Interviewer: A phenylalanine on one of the target's helices meets several binder side chains at once. The target is an AAA family ATPase from Flavobacteriaceae, possibly just one domain, and the binder is a 74-residue minibinder.

Target: MVLKRPILIAVFGLPGTGKTTFASFLASHLGIKHYNTDIIRSFRGKSHKYDDQNKILIYNEMLRLTRLELDRGKSTIVDATFYKRELREKFKDLAKEFGFIVKWIEVCAEAESVKKRISKKRLYSEADYPVYQKIKEQFDPMEEEYLQVFTDREEFPDLVDKVIKFLEQ

Starting binder: MSKKEKIKELLERIEQLMKDLAKRIIDPEVAAIEALSLAQQILHINKIEPEEPGIIDPKALKKLYEKYLKEVKQ

In silico complex, binder last:
């Protein structure tokens, strides 16, 4: 499937919801690039570095990579928690600069499903359940129109179909 | 597109990145991050989740690559 217009696709959500796994599936389906803060943080040797200064640096790196792709006229998926309004505004401003539409997709799962996923993997970072709760409490309300998809209710192909309809609106 | 076809496409994109890097057409850090993202996609299509976010398991990736090569030659 090829997108009919240039779109910056922002996939967001709390840790443990299957956000990056879904974003990866979506990227492979659409044949477009997928940048995520987890890969960038790991590449920069900053695993477990979630303080405000390092978070800003990682998001700025993702912004720089995204700028390169938008400058080429290419749709791109960016994938992060995006829980602070300021971080969302940076990507909206970037998209506006290049005439791209931004589409926000929240990846959701029930708290019990998140808890089960985290306990099975024994994650040692921000994907831990206390981190999930902290980010949930600090999540700035969305001012943007967004689509919710629930990874614990539907299979990925069905979720992709919903996303494609949303992207084409 | 089948899972096998998606994996083939992703591997070809990694190969093209390496060619572009060798020709100095792409920034080395950009190429590295993009290659890691493509590797992450390959692992996720095969339901292989990382032990830590953003970490690519090279043994798991190598095993999938070897399986792919065997299947393509048949």
């Amino acid at each position: 499937m090829v997108l009919k217009r240039p779109i910056l696709i922002a996939v967001f959500g709390l840790p443990g919801t299957g956000k990056t796994t879904f974003a990866s599936f979506l990227a492979s389906h659409l044949g477009i690039k997928h940048y995520n803060t987890d890969i960038i943080r790991s590449f920069r040797g900053k695993s477990h570095k979630y303080d405000d200064q390092n978070k800003i640096l990682i998001y700025n790196e993702m912004l720089r990579l995204t700028r390169l792709e938008l400058d080429r006229g290419k749709s791109t998926i960016v994938d992060a928690t995006f829980y602070k309004r300021e971080l969302r505004e940076k990507f909206k401003d970037l998209a506006k600069e290049f005439g791209f539409i931004v589409k926000w997709i929240e990846v959701c799962a029930e708290a019990e499903s998140v808890k089960k996923r985290i306990s099975k993997k024994r994650l040692y970072s921000e994907a831990d359940y206390p981190v999930y709760q902290k980010i949930k409490e600090q999540f700035d309300p969305m001012e943007e129109e967004y689509l919710q998809v629930f990874t614990d209710r539907e299979e990925f192909p069905d979720l992709v179909d919903k996303v494609i309809k949303f992207l084409e609106q | 597109m089948s899972k096998k076809e998606k994996i083939k496409e992703l591997l070809e994109r990694i190969e093209q990145l390496m060619k572009d890097l060798a020709k100095r057409i792409i920034d080395p850090e950009v190429a590295a991050i993009e290659a890691l993202s493509l590797a992450q996609q390959i692992l996720h299509i095969n339901k292989i989740e990382p032990e830590e976010p953003g970490i690519i398991d090279p043994k798991a990736l190598k095993k999938l690559y070897e399986k792919y090569l065997k299947e393509v030659k048949q």

Designer: That is the target's Phe43, which faces the binder's second helix. Every structure and binding change here comes from computation, with nothing measured.

Interviewer: Does Lys6His+Gln40Trp raise, lower or preserve binding?

Designer: It is predicted to lower it. Lys6, on the binder's first helix, only grazes the target, while Gln40, on the second, hydrogen-bonds to target Asn36 and rests on Ile39. The variant has no reliable placement. Tryptophan may crowd that polar contact, but either replacement could be responsible.

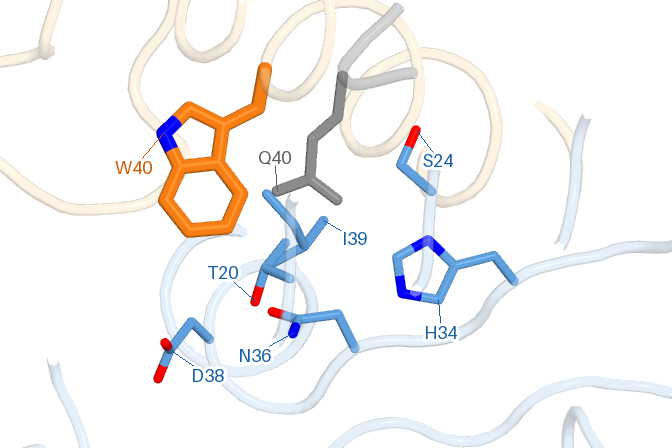
Gln40Trp near target Asn36 and Ile39, with the old side chain gray, the new one orange and target residues blue. Each close-up shows one of several predicted models, with close polar atoms joined by dashes; the description keeps to bonds found in a majority of the models.

Interviewer: How does affinity change with Glu29Ser+Glu34Gln?

Designer: Predicted affinity falls sharply, and the pose becomes uncertain. These second-helix glutamates form salt bridges, Glu29 with target Arg44 and Glu34 with target Lys33. Neutralising both probably removes two electrostatic anchors.

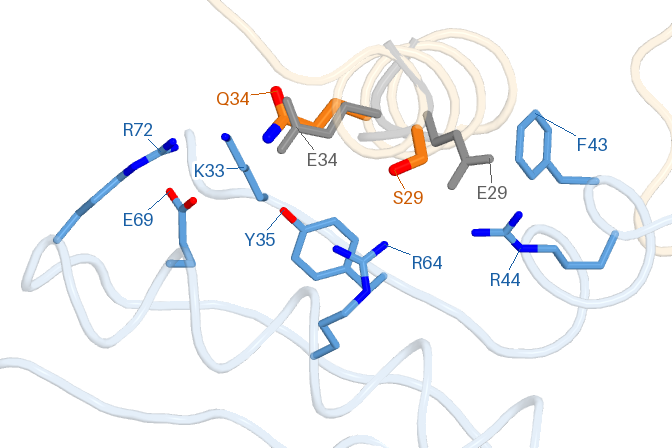
Glu29Ser+Glu34Gln laid onto the earlier pose, near target Lys33, Tyr35, Phe43 and Arg44.

Interviewer: What does Ser37Asp+Glu52Leu do to recognition?

Designer: Modelled recognition suffers badly, with no dependable pose. The binder's helical Ser37 hydrogen-bonds to the backbone of target His34, and its loop residue Glu52 to target His48. Aspartate may fit poorly against that strand, and leucine's side chain cannot hydrogen-bond.

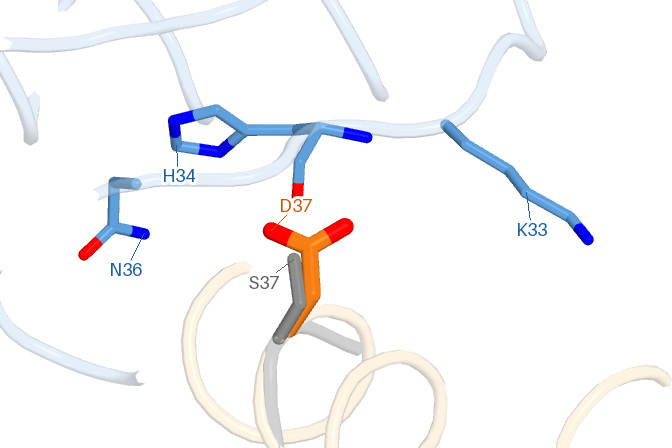
Ser37Asp laid onto the earlier pose, beside target Lys33, His34 and Asn36.

Interviewer: Is binding raised, lowered or preserved by Glu29Asp+Ser37Leu?

Designer: Lowered greatly in the prediction, which finds no convincing arrangement. Aspartate keeps the charge but may fall short of target Arg44, while leucine trades the binder's Ser37 hydroxyl for bulk. Their effects cannot be separated.

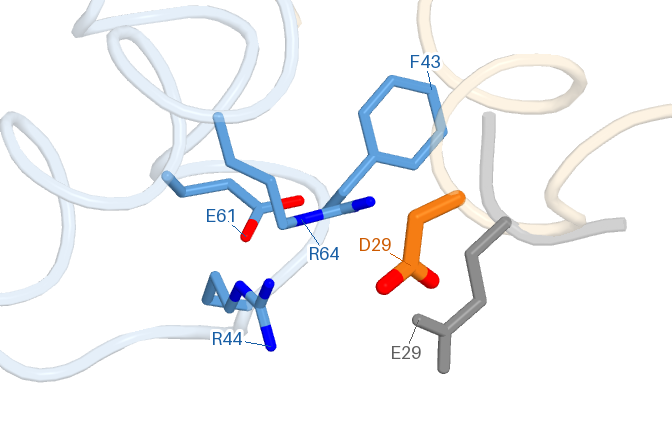
Glu29Asp beside target Phe43 and Arg44.

Interviewer: Describe the affinity change with Glu34Phe.

Designer: Predicted affinity falls steeply, and no pose is trustworthy. The binder's Glu34 pairs with target Lys33 and hydrogen-bonds to Tyr35. A phenyl ring can do neither, which suggests that this spot needs polar chemistry.

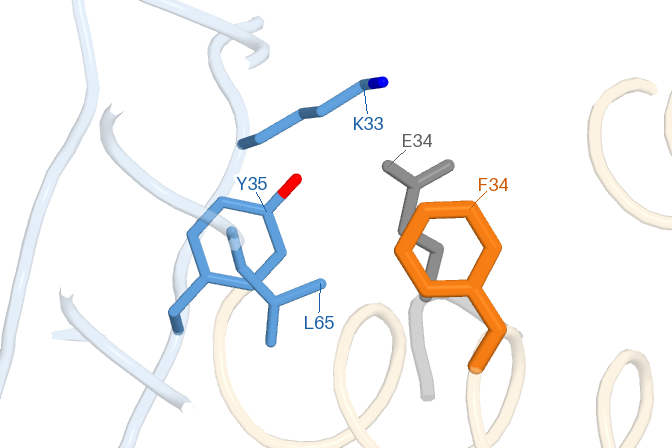
Glu34Phe laid onto the earlier pose, near target Lys33, Tyr35 and Leu65.

Interviewer: And how does Glu34Asp affect recognition?

Designer: Predicted recognition improves, making this the best design so far. Aspartate keeps the salt bridge, hydrogen bond and packing with target Lys33 and Tyr35, but no longer sits close to target Glu69. The shorter acid probably eases that repulsion. The binder's Ile33 also gains packing against Tyr35.

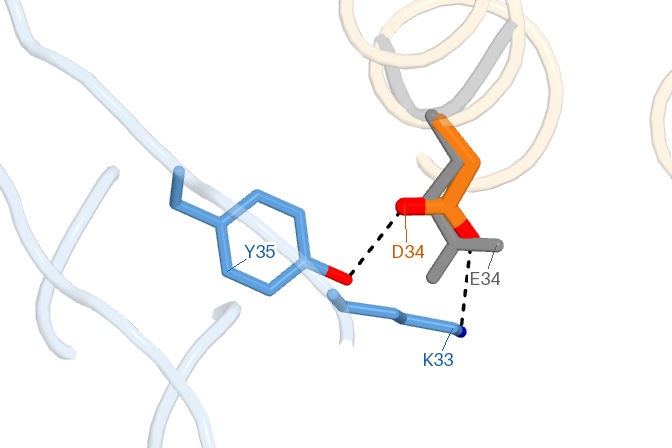
Glu34Asp with target Lys33 and Tyr35.

Interviewer: With Asp34 in place, which way does Glu29Leu+Gly54Ala move binding?

Designer: Far down in the model, leaving the placement unresolved. The binder's Glu29, though near target Glu61, now bridges to both Arg44 and Arg64, which leucine cannot do. The backbone of binder Gly54 hydrogen-bonds to target Ser42, and alanine might strain that loop.

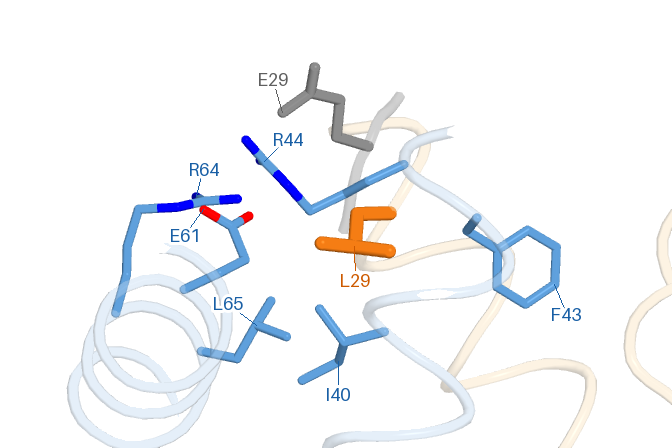
Glu29Leu among target Phe43, Arg44, Glu61 and Arg64.

Interviewer: What happens to affinity with Ala32Thr+Pro50Phe?

Designer: Predicted affinity drops heavily, with no settled pose. The binder's helical Ala32 lies against target Phe43, where branched threonine may not fit. Binder Pro50 only brushes target Lys121, but replacing it could reshape its loop.

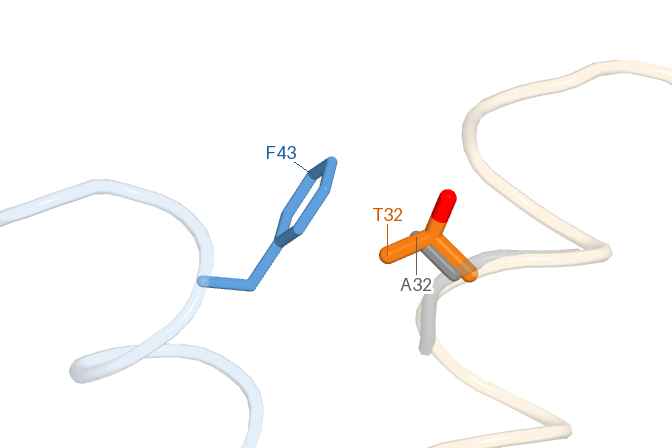
Ala32Thr against target Phe43.

Interviewer: Can you explain the effect of Arg13Phe+Gln40Thr on recognition?

Designer: Modelled recognition suffers greatly, and the binder cannot be placed reliably. Arg13, on its first helix, skims target Gly31, Ile32 and Lys33. Threonine may be too short for Gln40's bond to target Asn36, although neither replacement at 40 appears alone.

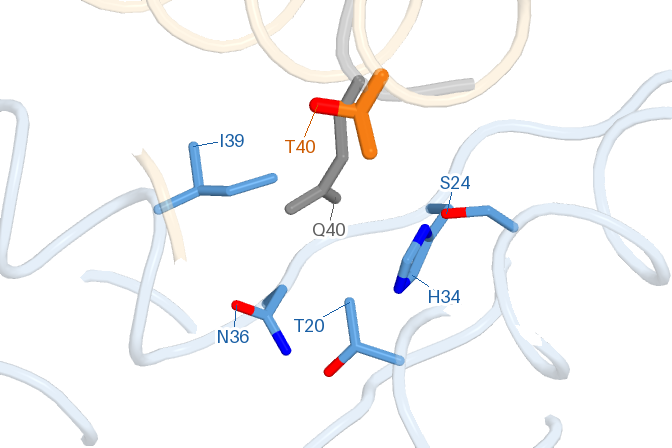
Gln40Thr near target Asn36 and Ile39.

Interviewer: Does Lys6Leu+Ile55Phe strengthen, weaken or preserve binding?

Designer: It is predicted to strengthen it, and both replacements carry forward. Binder Leu6 still packs against target Ser28 but loses the hydrogen bond that lysine by now makes to its backbone. In the binder's loop, Ile55 brushes target Ser42 and Ser47, and Phe55 only Ser42. These contacts don't explain the gain.

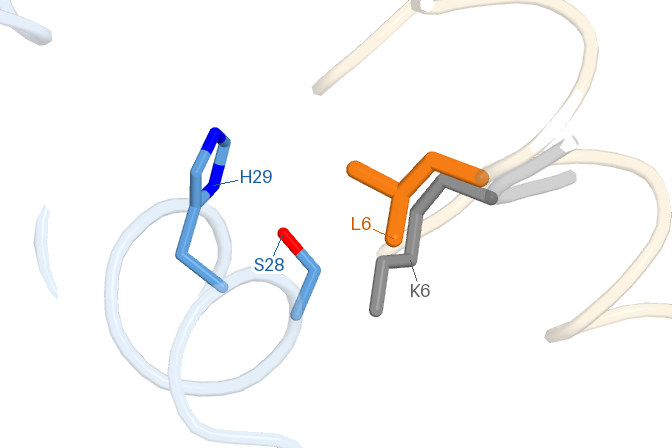
Lys6Leu beside target Ser28 and His29.

Interviewer: How does affinity respond to Leu6Tyr+Glu52Gln?

Designer: Predicted affinity falls. Binder Tyr6 still meets target Ser28, while Gln52 swaps the hydrogen bond to target His48 for packing on Leu123. Binder Asp34 loses its packing on target Lys33, and Gln41 its bond to the target's Ser28 backbone, so the whole fit may loosen.

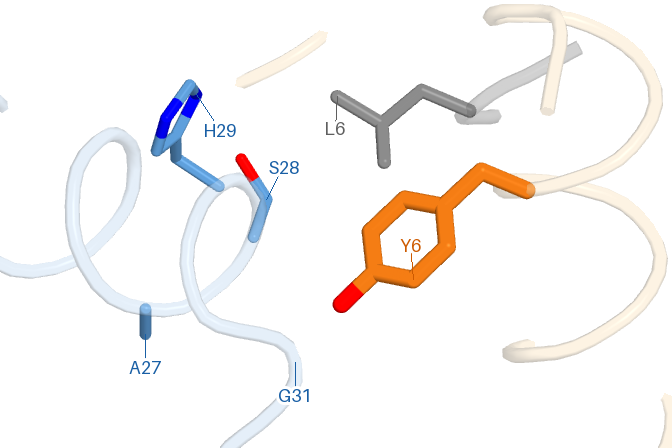
Leu6Tyr near target Ala27, Ser28, His29 and Gly31.

Interviewer: What about recognition with Val30Ala?

Designer: It suffers in the prediction. Val30, on the binder's second helix, packs against target Leu65, whereas alanine hardly reaches Leu65 or Leu68. Binder Asp34 also loses packing on target Tyr35. Gains elsewhere, including salt bridges to target Arg64, apparently cannot make up for the lost hydrophobic contact.

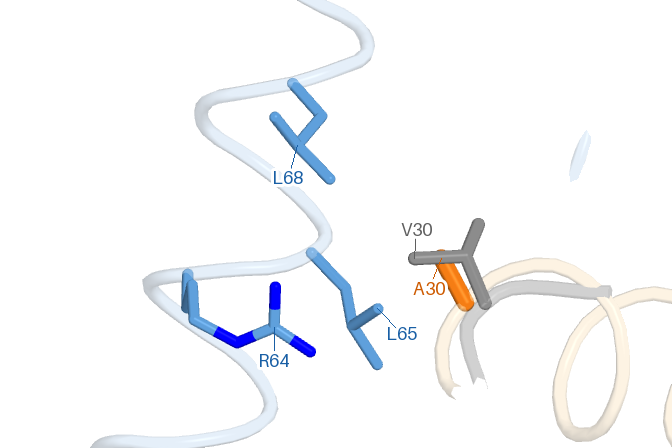
Val30Ala facing target Arg64, Leu65 and Leu68.

Interviewer: Would Arg13Ala+Leu36Val raise, lower or preserve binding?

Designer: Lower it severely, by the model, with no credible pose. The binder's Arg13 is peripheral, but its Leu36, midway along the second helix, covers target Ile39 and Phe43. The pair alone cannot show which matters.

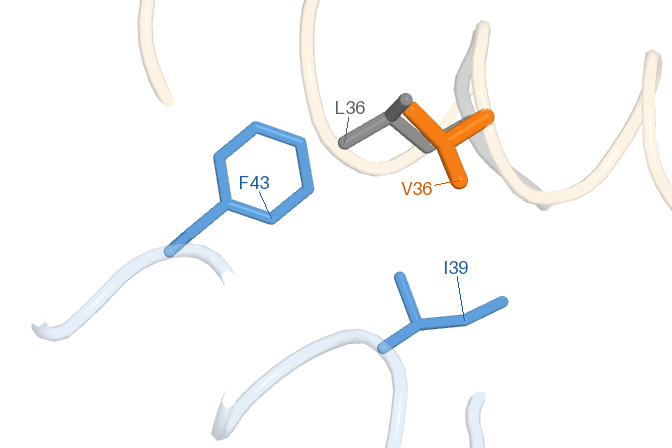
Leu36Val near target Ile39 and Phe43.

Interviewer: Then how does affinity change with Leu36Val by itself?

Designer: Predicted affinity falls sharply, so this replacement suffices. Valine still touches target Ile39 and Phe43, but binder Glu29 loses target Phe43 and Arg44, and binder Asp34 its packing on target Tyr35. Binder Pro53 does gain target Tyr124. The short, branched side chain may change how the helix sits.

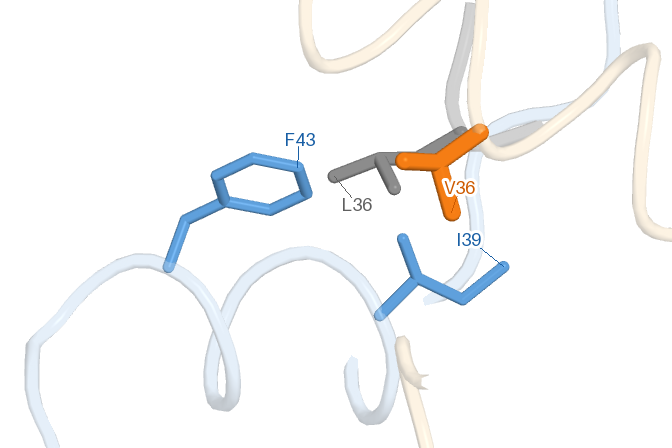
Leu36Val alone, with target Ile39 and Phe43.

Interviewer: How well is the target recognised with Leu36Arg+Ile45Leu?

Designer: Predicted recognition improves, giving a new best design so far. Binder Arg36 keeps the packing on target Ile39 and Phe43, plausibly through its long hydrocarbon stem. Further along that helix, Ile45 only skims target Ser28, whereas Leu45 packs against target Phe25. Either could supply the gain.

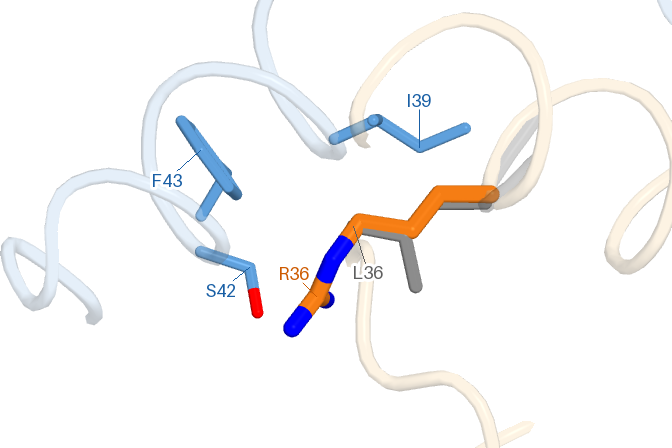
Leu36Arg beside target Ile39, Ser42 and Phe43.

Interviewer: From there, is binding raised, lowered or preserved by Glu9Arg+Ala32Gly?

Designer: It is predicted to be much lower, and the pose is in doubt. Glu9, on the binder's first helix, has no lasting target contact. Glycine removes Ala32's methyl from target Phe43 and may destabilise the helix, though the charge reversal could contribute.

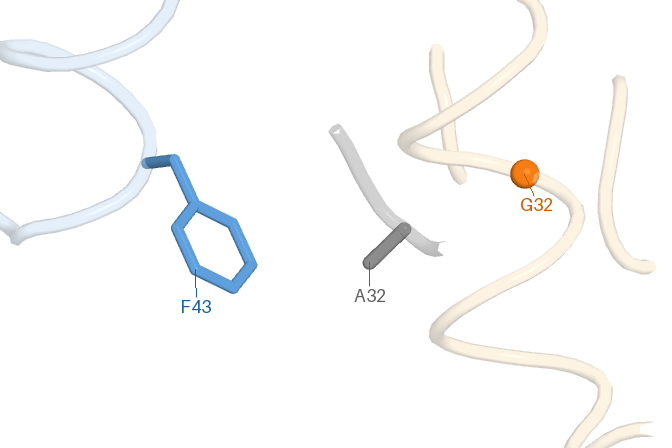
Ala32Gly laid onto the earlier pose, opposite target Phe43.

Interviewer: Describe what Ile25Lys does to affinity.

Designer: Predicted affinity holds about steady, and Ile25 stays. Neither side chain in this binder loop makes lasting contact with the target, which probably explains the indifference.

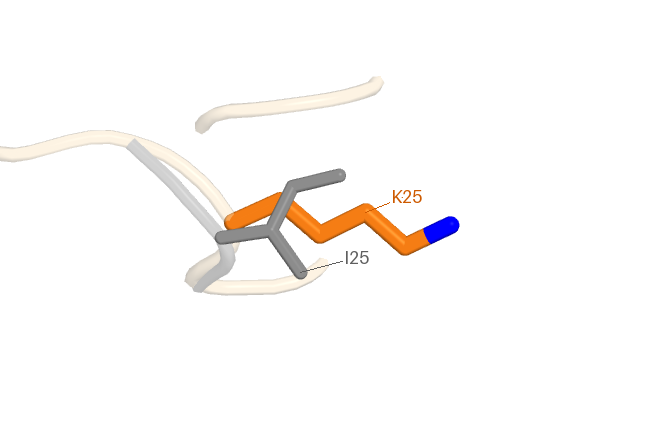
Ile25Lys, with no target residue close enough to draw.

Interviewer: And what is the effect of Ala32Gly+Asn46Asp on recognition?

Designer: Modelled recognition suffers greatly. Binder Gly32 scarcely touches target Phe43, and binder Gln41 loses packing on target Ala27 and Ser28, although Glu29 gains a bridge to target Arg64. Position 46, on the second helix, has no steady contact either way. Glycine is the likelier cause, but it never appears alone.

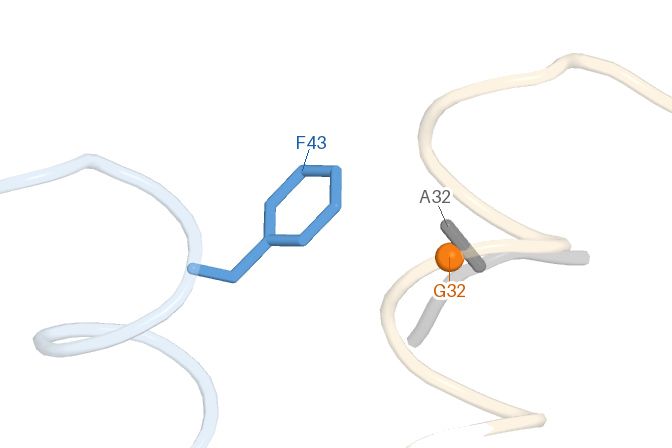
Ala32Gly facing target Phe43.

Interviewer: Which design comes out best overall?

Designer: The one carrying Lys6Leu+Glu34Asp+Leu36Arg+Ile45Leu+Ile55Phe. Its predicted binding is far better than the start's, and its interface is modelled with confidence.

Final binder: MSKKELIKELLERIEQLMKDLAKRIIDPEVAAIDARSLAQQILHLNKIEPEEPGFIDPKALKKLYEKYLKEVKQ

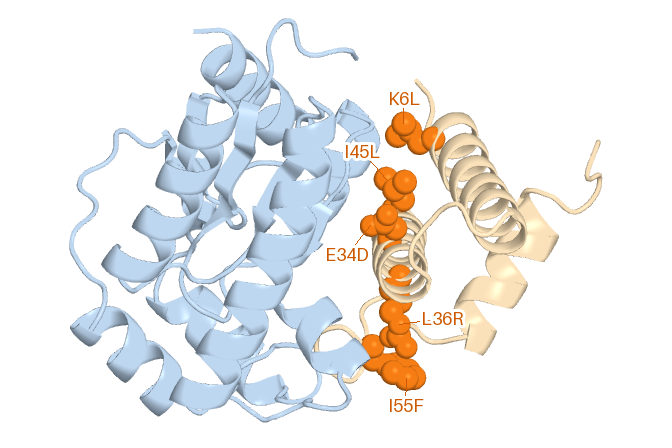
The final complex, with the target pale blue, the binder pale orange and side chains that differ from the start as orange spheres.

Interviewer: So what does this target want from a binder?

Designer: The predictions favor a snug second helix. Binder Ala32, Ile33 and Arg36 surround target Phe43, Val30 covers target Leu65, and Leu45 reaches target Phe25. Position 36 seems to need reach, as leucine and arginine both serve, while position 32 seems suited to alanine.

They also favor acids facing the target's positive residues: Glu29 toward Arg44, and the short Asp34 toward Lys33 and Tyr35, clear of Glu69. Binder Ser37, Gln40, Gln41, His44 and the Gly54 backbone supply hydrogen bonds that look worth keeping, though none is changed alone.

The clearest things to avoid, by these predictions, are phenylalanine at binder position 34, valine at 36 and alanine at 30. Replacing binder residues 29, 32, 37 or 40 also looks risky, but that evidence comes only from paired replacements.